Client: What chemical problem does this site on the ethyl tert-butyl ether degradation protein EthD, from Pseudomonadota, pose for a binder?

Consultant: It is a largely nonpolar surface, where a helical stretch rich in alanine and leucine lies beside strand residues. With few polar side chains to pair with, a binder has to match its shape. The structures and binding effects here are a prediction model's presumably sensible estimates, and none is measured.

Client: The target sequence is: MGTPVILASAYYPYSAGARFDFDYYRQQHLTMVHRLLSPYGLLRSEVVRGLPSPDGNSPRYLAVGLLHFADPQRLADGLAAHGAEILADVSNYTDLSPDIQFAEVLP

The starting design, a 78-residue minibinder, is: DELAAALDAIERAFENRQYRQFLSLARYMAAHSGYDAVIALLRAASGSRDRRIREFGRALLEVFEELRENRRRRHRDQ

Predicted structure:
Amino acid sequence: MGTPVILASAYYPYSAGARFDFDYYRQQHLTMVHRLLSPYGLLRSEVVRGLPSPDGNSPRYLAVGLLHFADPQRLADGLAAHGAEILADVSNYTDLSPDIQFAEVLP
Amino acid sequence: DELAAALDAIERAFENRQYRQFLSLARYMAAHSGYDAVIALLRAASGSRDRRIREFGRALLEVFEELRENRRRRHRDQ
């Protein structure tokens, strides 16, 4: 690859009693995301469930969604074409609003 | 940069947490593609089945089209 891999991370803040439907996310949301964004360089996806902090407190994040993209410009094009539809699906699996970060994966 | 500052000002004016994630996408696009990409996202949002996303897109589309035109005019006049 001649361009940096971009990691788009969606951090879902822990909130007591908050709903996060991991089965919907894995089976429906990510399926849609791959369908819409694979033409724009989506390489792979993950979701992780937060574990309790080492000191026993609740995790900082209930869940983190991770999307790897081959190219920063193609990602921007994909978001222009499909970003609104992808974000509209969030309420189907959670009432949380994720904090989204884009980062360059370092070698 | 002017576009990034405009997005920051809009986030402060629209303290709706669901729209923060939308603005995060717009900031990424502004950094890599400029006004045209942000306007494309807002135009797509204006047609969304999700009422909140649709209202966000419709509220801001004309604003960002005007910001782009104002920037274009300043550059032509210099």

That is the first working design. Its S24, in helix 2, rests on target I100. How is a variant with S to T at position 24 predicted to fare?

Consultant: It is predicted to fare worse, so S24 stays. Threonine keeps I100 and reaches target F102, while binder H32 meets target P72. Added contacts do not explain a loss, though threonine's branching may suit the helix less well.

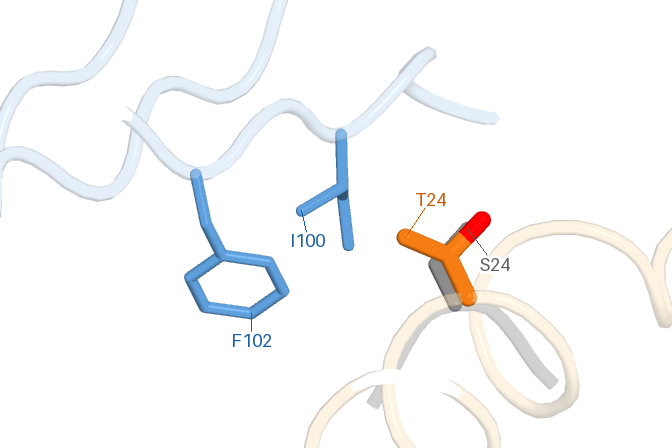
S to T at position 24 beside target I100 and F102, with the old side chain gray, the new one orange and target residues blue. Each close-up shows one of several predicted models, with close polar atoms joined by dashes; the text goes by what most predictions agree on, which may be fewer bonds.

Client: Binder L25, also in helix 2, lies against target L79, G83 and L87. With L to T at position 25, is predicted binding stronger or weaker?

Consultant: Much weaker, and the model cannot place the binder reliably. Target G83 has no side chain, so it probably leaves a hollow between the leucines that short, polar threonine cannot fill.

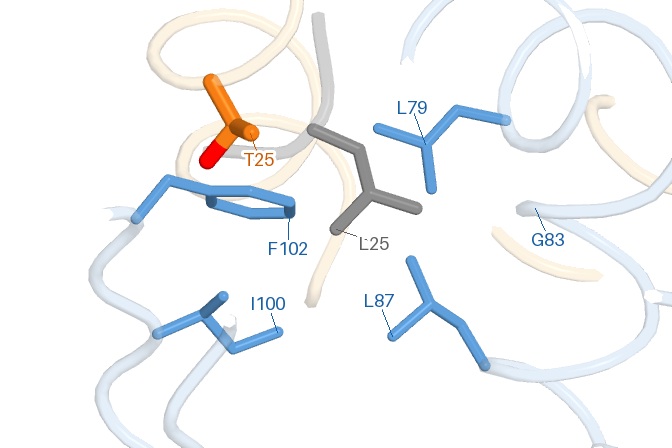
L to T at position 25, with target L79, G83 and L87.

Client: Binder A45, in helix 3, only grazes target A84. Is this a worse binder after A to Q at position 45?

Consultant: Yes, it is predicted to bind far worse, with no dependable docking. Even a faint contact can mark a tight space, and glutamine may crowd the target or the binder's own helices.

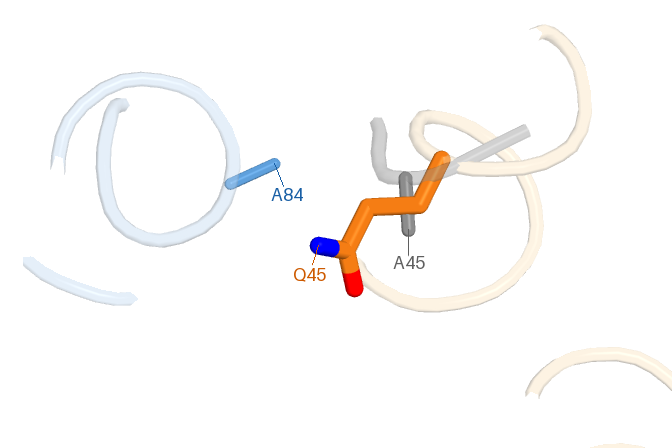
A to Q at position 45, near target A84.

Client: Binder M29, in helix 2, sits on target L79 and A80. What is the expected effect of M to F at position 29?

Consultant: It is expected to diminish binding greatly, and the complex becomes uncertain. Methionine can bend to follow the target helix, whereas a broad, rigid ring probably finds too little room.

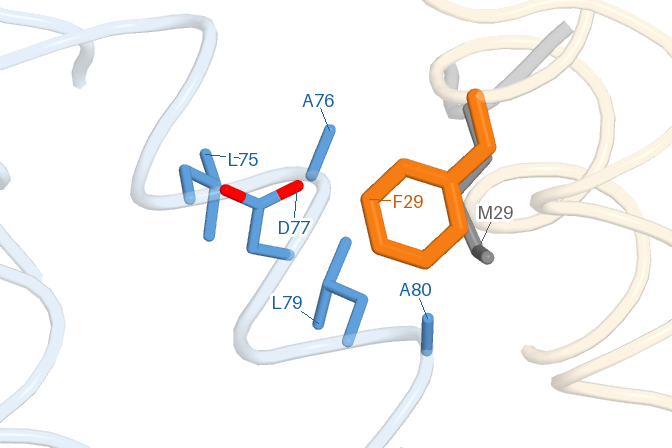
M to F at position 29, laid onto the earlier design's pose, with target A76, L79 and A80.

Client: Binder Y28, in helix 2, hydrogen bonds to the backbone of target P72 and nestles against P72, L75, A76 and F102. After Y to M at position 28, how well does it bind?

Consultant: Far less well, the prediction suggests, with no trustworthy arrangement. Methionine has neither the ring nor the hydroxyl. Both may matter, since this substitution cannot separate them.

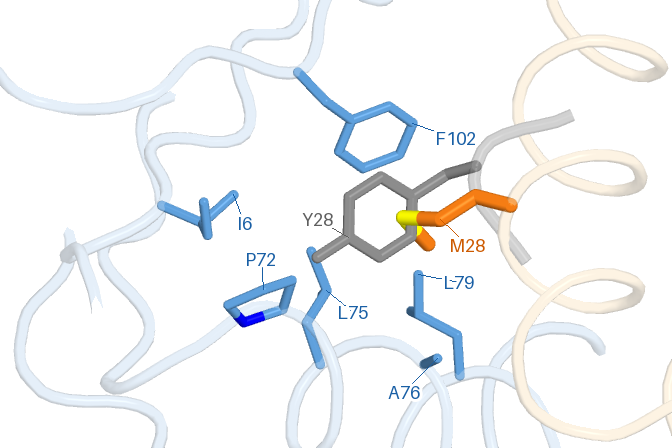
Y to M at position 28, among target P72, L75, A76 and F102.

Client: Binder Q21, early in helix 2, touches target L87, P98 and I100. How does Q to H at position 21 compare with the working design?

Consultant: It fares worse in the prediction. Histidine touches the same residues, so the contacts offer no explanation. Perhaps flexible glutamine settles between them more easily than a ring.

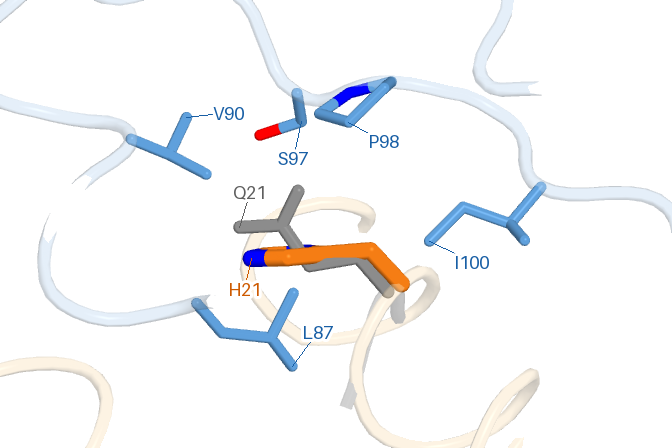
Q to H at position 21, with target L87, P98 and I100.

Client: Its neighbor F22 leans on target A84 and L87. Stronger or weaker with F to S at position 22?

Consultant: Much weaker by prediction, and the binder's placement is left in doubt. Serine removes a large nonpolar surface that probably covers target L87 and may also support the binder's core. The starting design remains the working design.

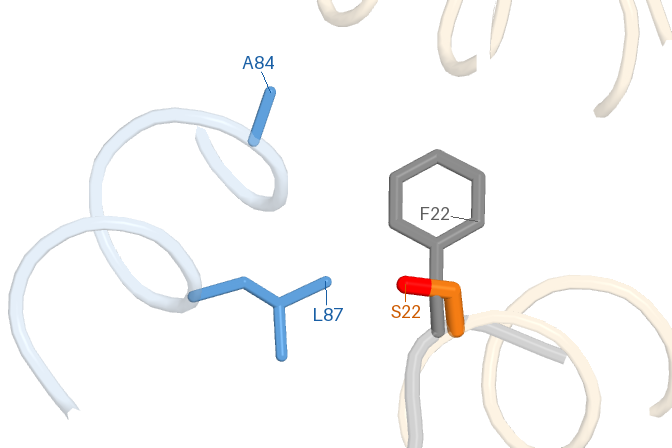
F to S at position 22, facing target A84 and L87.

Client: Binder S33, late in helix 2, brushes target Q73, A76 and D77. Does S to G at position 33 make a worse binder?

Consultant: No, it is predicted to bind better, and G33 joins the working design. Glycine has no lasting target contact, but binder H32 now rests on target P72. Removing the side chain may let this end of the helix settle closer. That contact cannot be the whole story, as it also appears in the T24 variant.

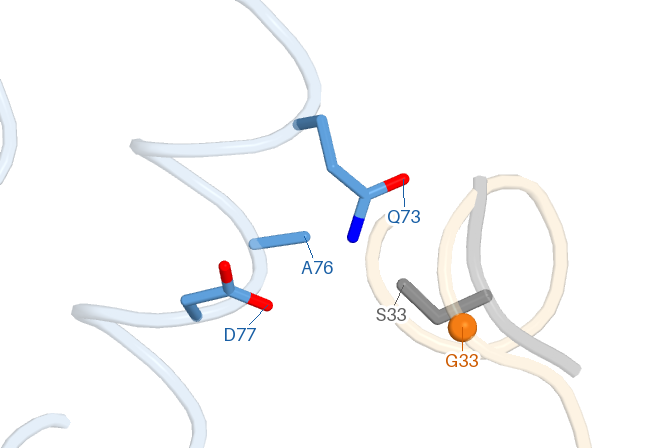
S to G at position 33, near target Q73, A76 and D77.

Client: Back to binder M29, on target L79 and A80. What effect is expected from M to V at position 29?

Consultant: It is expected to enhance binding, so V29 is carried forward. Valine keeps both contacts, while binder F22 picks up target A84 and binder L41 picks up A80. A compact nonpolar group may let the helices approach more closely, consistent with phenylalanine's poor showing here.

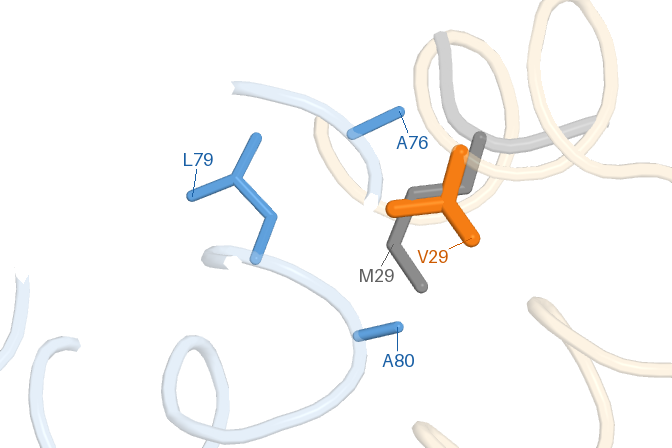
M to V at position 29, against target L79 and A80.

Client: Binder R17, at the start of helix 2, has no consistent target contact. How well does the design bind after R to P at position 17?

Consultant: Probably better than before, by prediction, and P17 is kept. Proline just skims target S97, while the binder loses the contacts of Q21 with target I100, F22 with A84 and L41 with A80. Contacts hardly explain the gain. Proline often suits a helix's first turn and may steady the one carrying most of the interface.

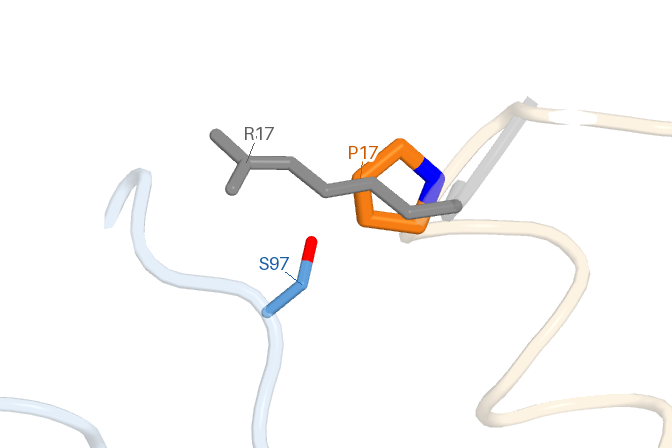
R to P at position 17, near target S97.

Client: Binder D50, in a loop, rests on target A88. How does D to H at position 50 fare against the working design?

Consultant: About equally in the prediction, so D50 stays. Histidine keeps A88, and binder L25 gains target I100. The negative charge seems dispensable beside an alanine.

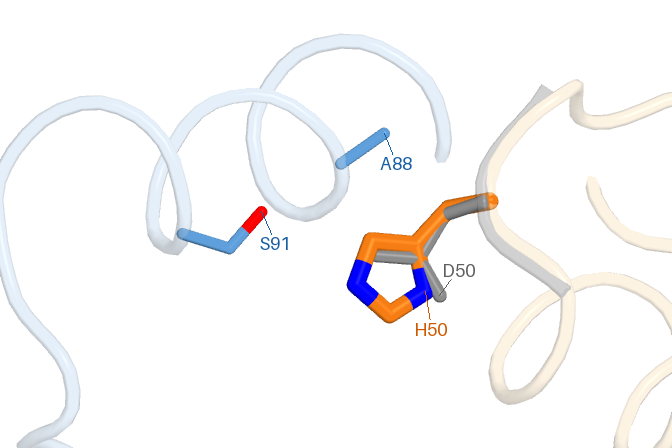
D to H at position 50, with target A88 and S91.

Client: Binder L41, in helix 3, covers target G83. Stronger or weaker with L to E at position 41?

Consultant: Predicted binding is far weaker. Glutamate merely grazes target A84. Binder L25 gains target I100, but binder F22 and I53 lose target L87, and binder D50 loses A88. A charge is probably costly to bury here, and it appears to unsettle the neighboring packing.

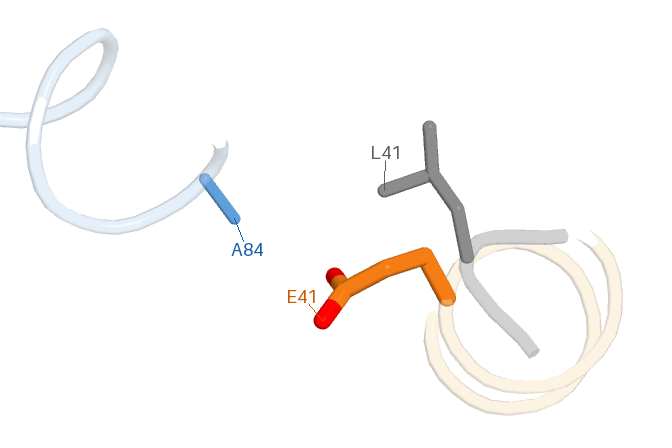
L to E at position 41 near target A84, with the old binder laid onto the new pose.

Client: With leucine still over target G83, is the binder worse after L to F at position 41?

Consultant: No, it is predicted to bind about the same, and L41 is retained. Phenylalanine covers G83 and adds target A80, while binder Y28 gains target L79. Taken with glutamate, this suggests that nonpolar character matters more here than exact size.

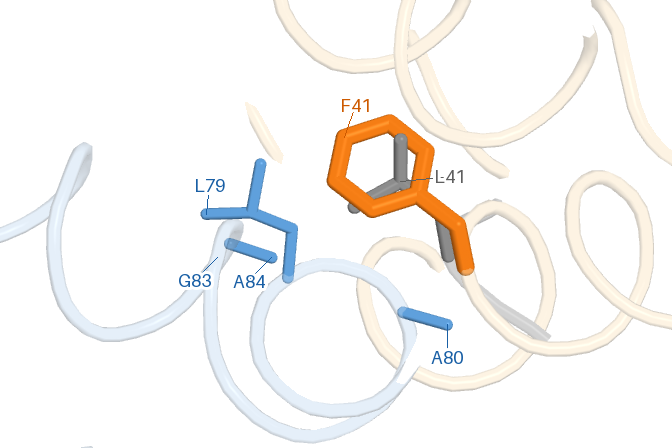
L to F at position 41, over target A80 and G83.

Client: Binder A31, in helix 2, makes no regular contact with the target. What should I expect from A to R at position 31?

Consultant: No real effect on binding is expected, and A31 stays. Arginine does not engage the target either, though binder L25 gains target I100. The side chain probably points toward solvent, where charge is easily accommodated.

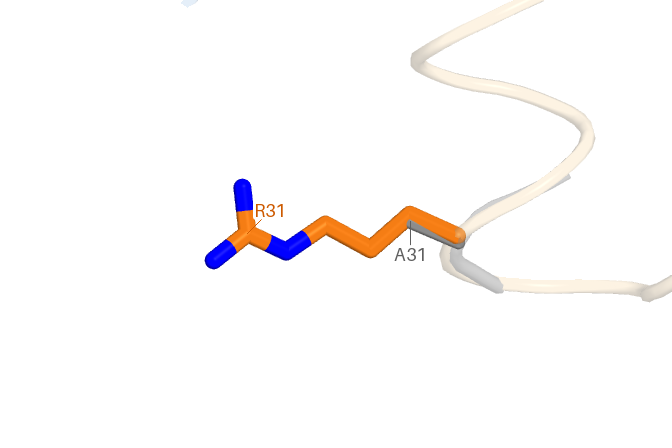
A to R at position 31, with no target residue close enough to draw.

Client: Binder D50 still lies on target A88. After D to M at position 50, how well does it bind?

Consultant: About as well as before, the model suggests, so the substitution is not kept. Methionine also touches A88. Aspartate, histidine and methionine all serve alike, which implies a forgiving edge of the interface.

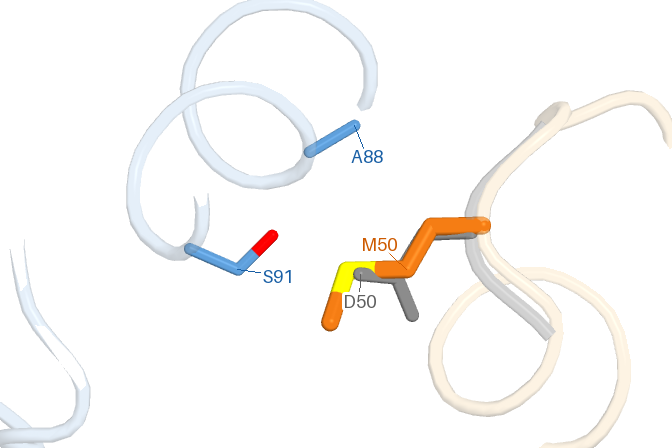
D to M at position 50, with target A88 and S91.

Client: Binder L25 now touches target F102 as well as L79, G83 and L87. How does L to F at position 25 fare?

Consultant: About equally by prediction, leaving L25 in place. The ring holds the same partners, and binder V29 gains target A76. Given the threonine result, this hollow seems to need nonpolar bulk, and leucine already supplies enough.

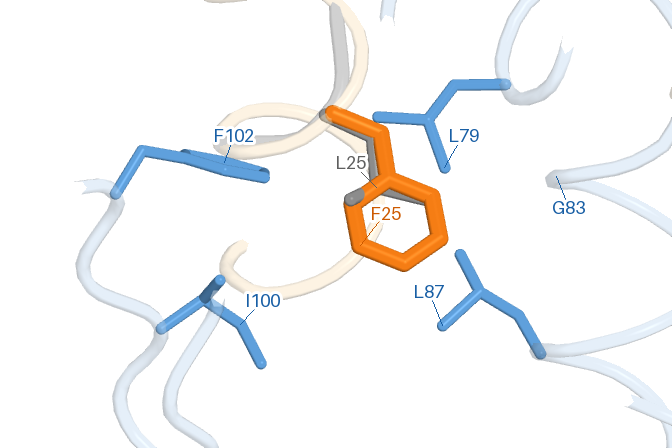
L to F at position 25, among target L79, G83, L87 and F102.

Client: Binder V29 sits on target L79 and A80. Stronger or weaker with V to F at position 29?

Consultant: Far weaker in the prediction, with no convincing bound arrangement, so V29 stays. Phenylalanine does badly here in both backgrounds. Position 25 faces a glycine, but this one faces side chains that probably leave no space for a ring.

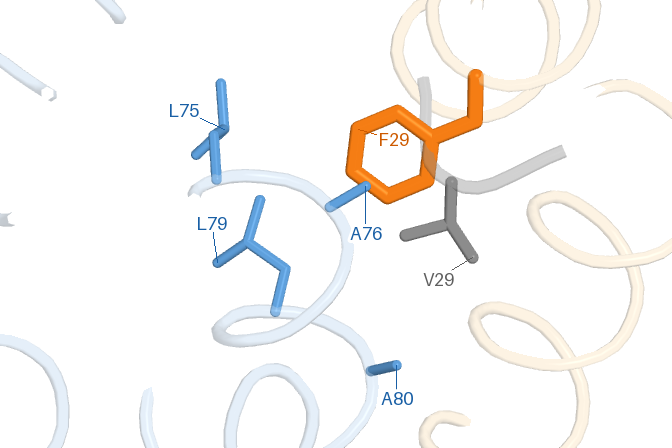
V to F at position 29, with target A76, L79 and A80.

Client: Binder V63, in helix 4, has no stable target contact. Is the binder worse after V to L at position 63?

Consultant: No, predicted binding is about the same, and V63 remains. Leucine also stays off the target, and binder L25 loses target F102 at no apparent cost. A conservative substitution away from the interface seems to matter little.

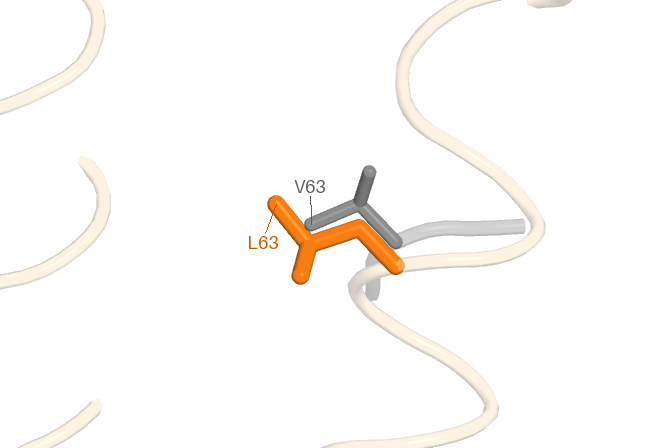
V to L at position 63, with no target residue within drawing range.

Client: Which design is best overall?

Consultant: The one carrying S to G at position 33, M to V at position 29 and R to P at position 17. It is predicted to bind far better than the start, with a confidently modelled interface.

Its sequence is: DELAAALDAIERAFENPQYRQFLSLARYVAAHGGYDAVIALLRAASGSRDRRIREFGRALLEVFEELRENRRRRHRDQ

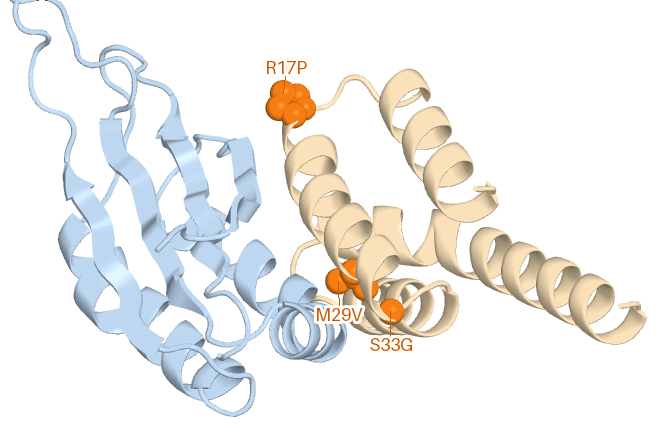
The whole final complex, with the target pale blue, the binder pale orange and side chains that differ from the start as orange spheres.

Client: So what does this target want from a binder?

Consultant: The predictions favor a close, nonpolar fit led by binder helix 2. They favor tyrosine at 28, bonding to the backbone of target P72 and packing against L75, A76 and F102. Position 25 needs leucine or phenylalanine over target L79, G83 and L87, as does 41 over G83, and 22 does well with phenylalanine against L87. Position 29 prefers compact valine against target L79 and A80.

Around that core, the predictions favor glycine at 33, proline at 17, alanine at 45, glutamine at 21 and serine at 24. Binder H32 meets target P72, A76 and, through a backbone hydrogen bond, Q73, and binder I53 covers target L87 and A88, though neither is varied. Positions 31, 50 and 63 tolerate the substitutions tried.

The predictions argue against small polar residues at 22 or 25, losing the tyrosine at 28, a large ring at 29, a negative charge at 41 and a long side chain at 45. They reward a side chain that suits its space more than one that simply adds contacts.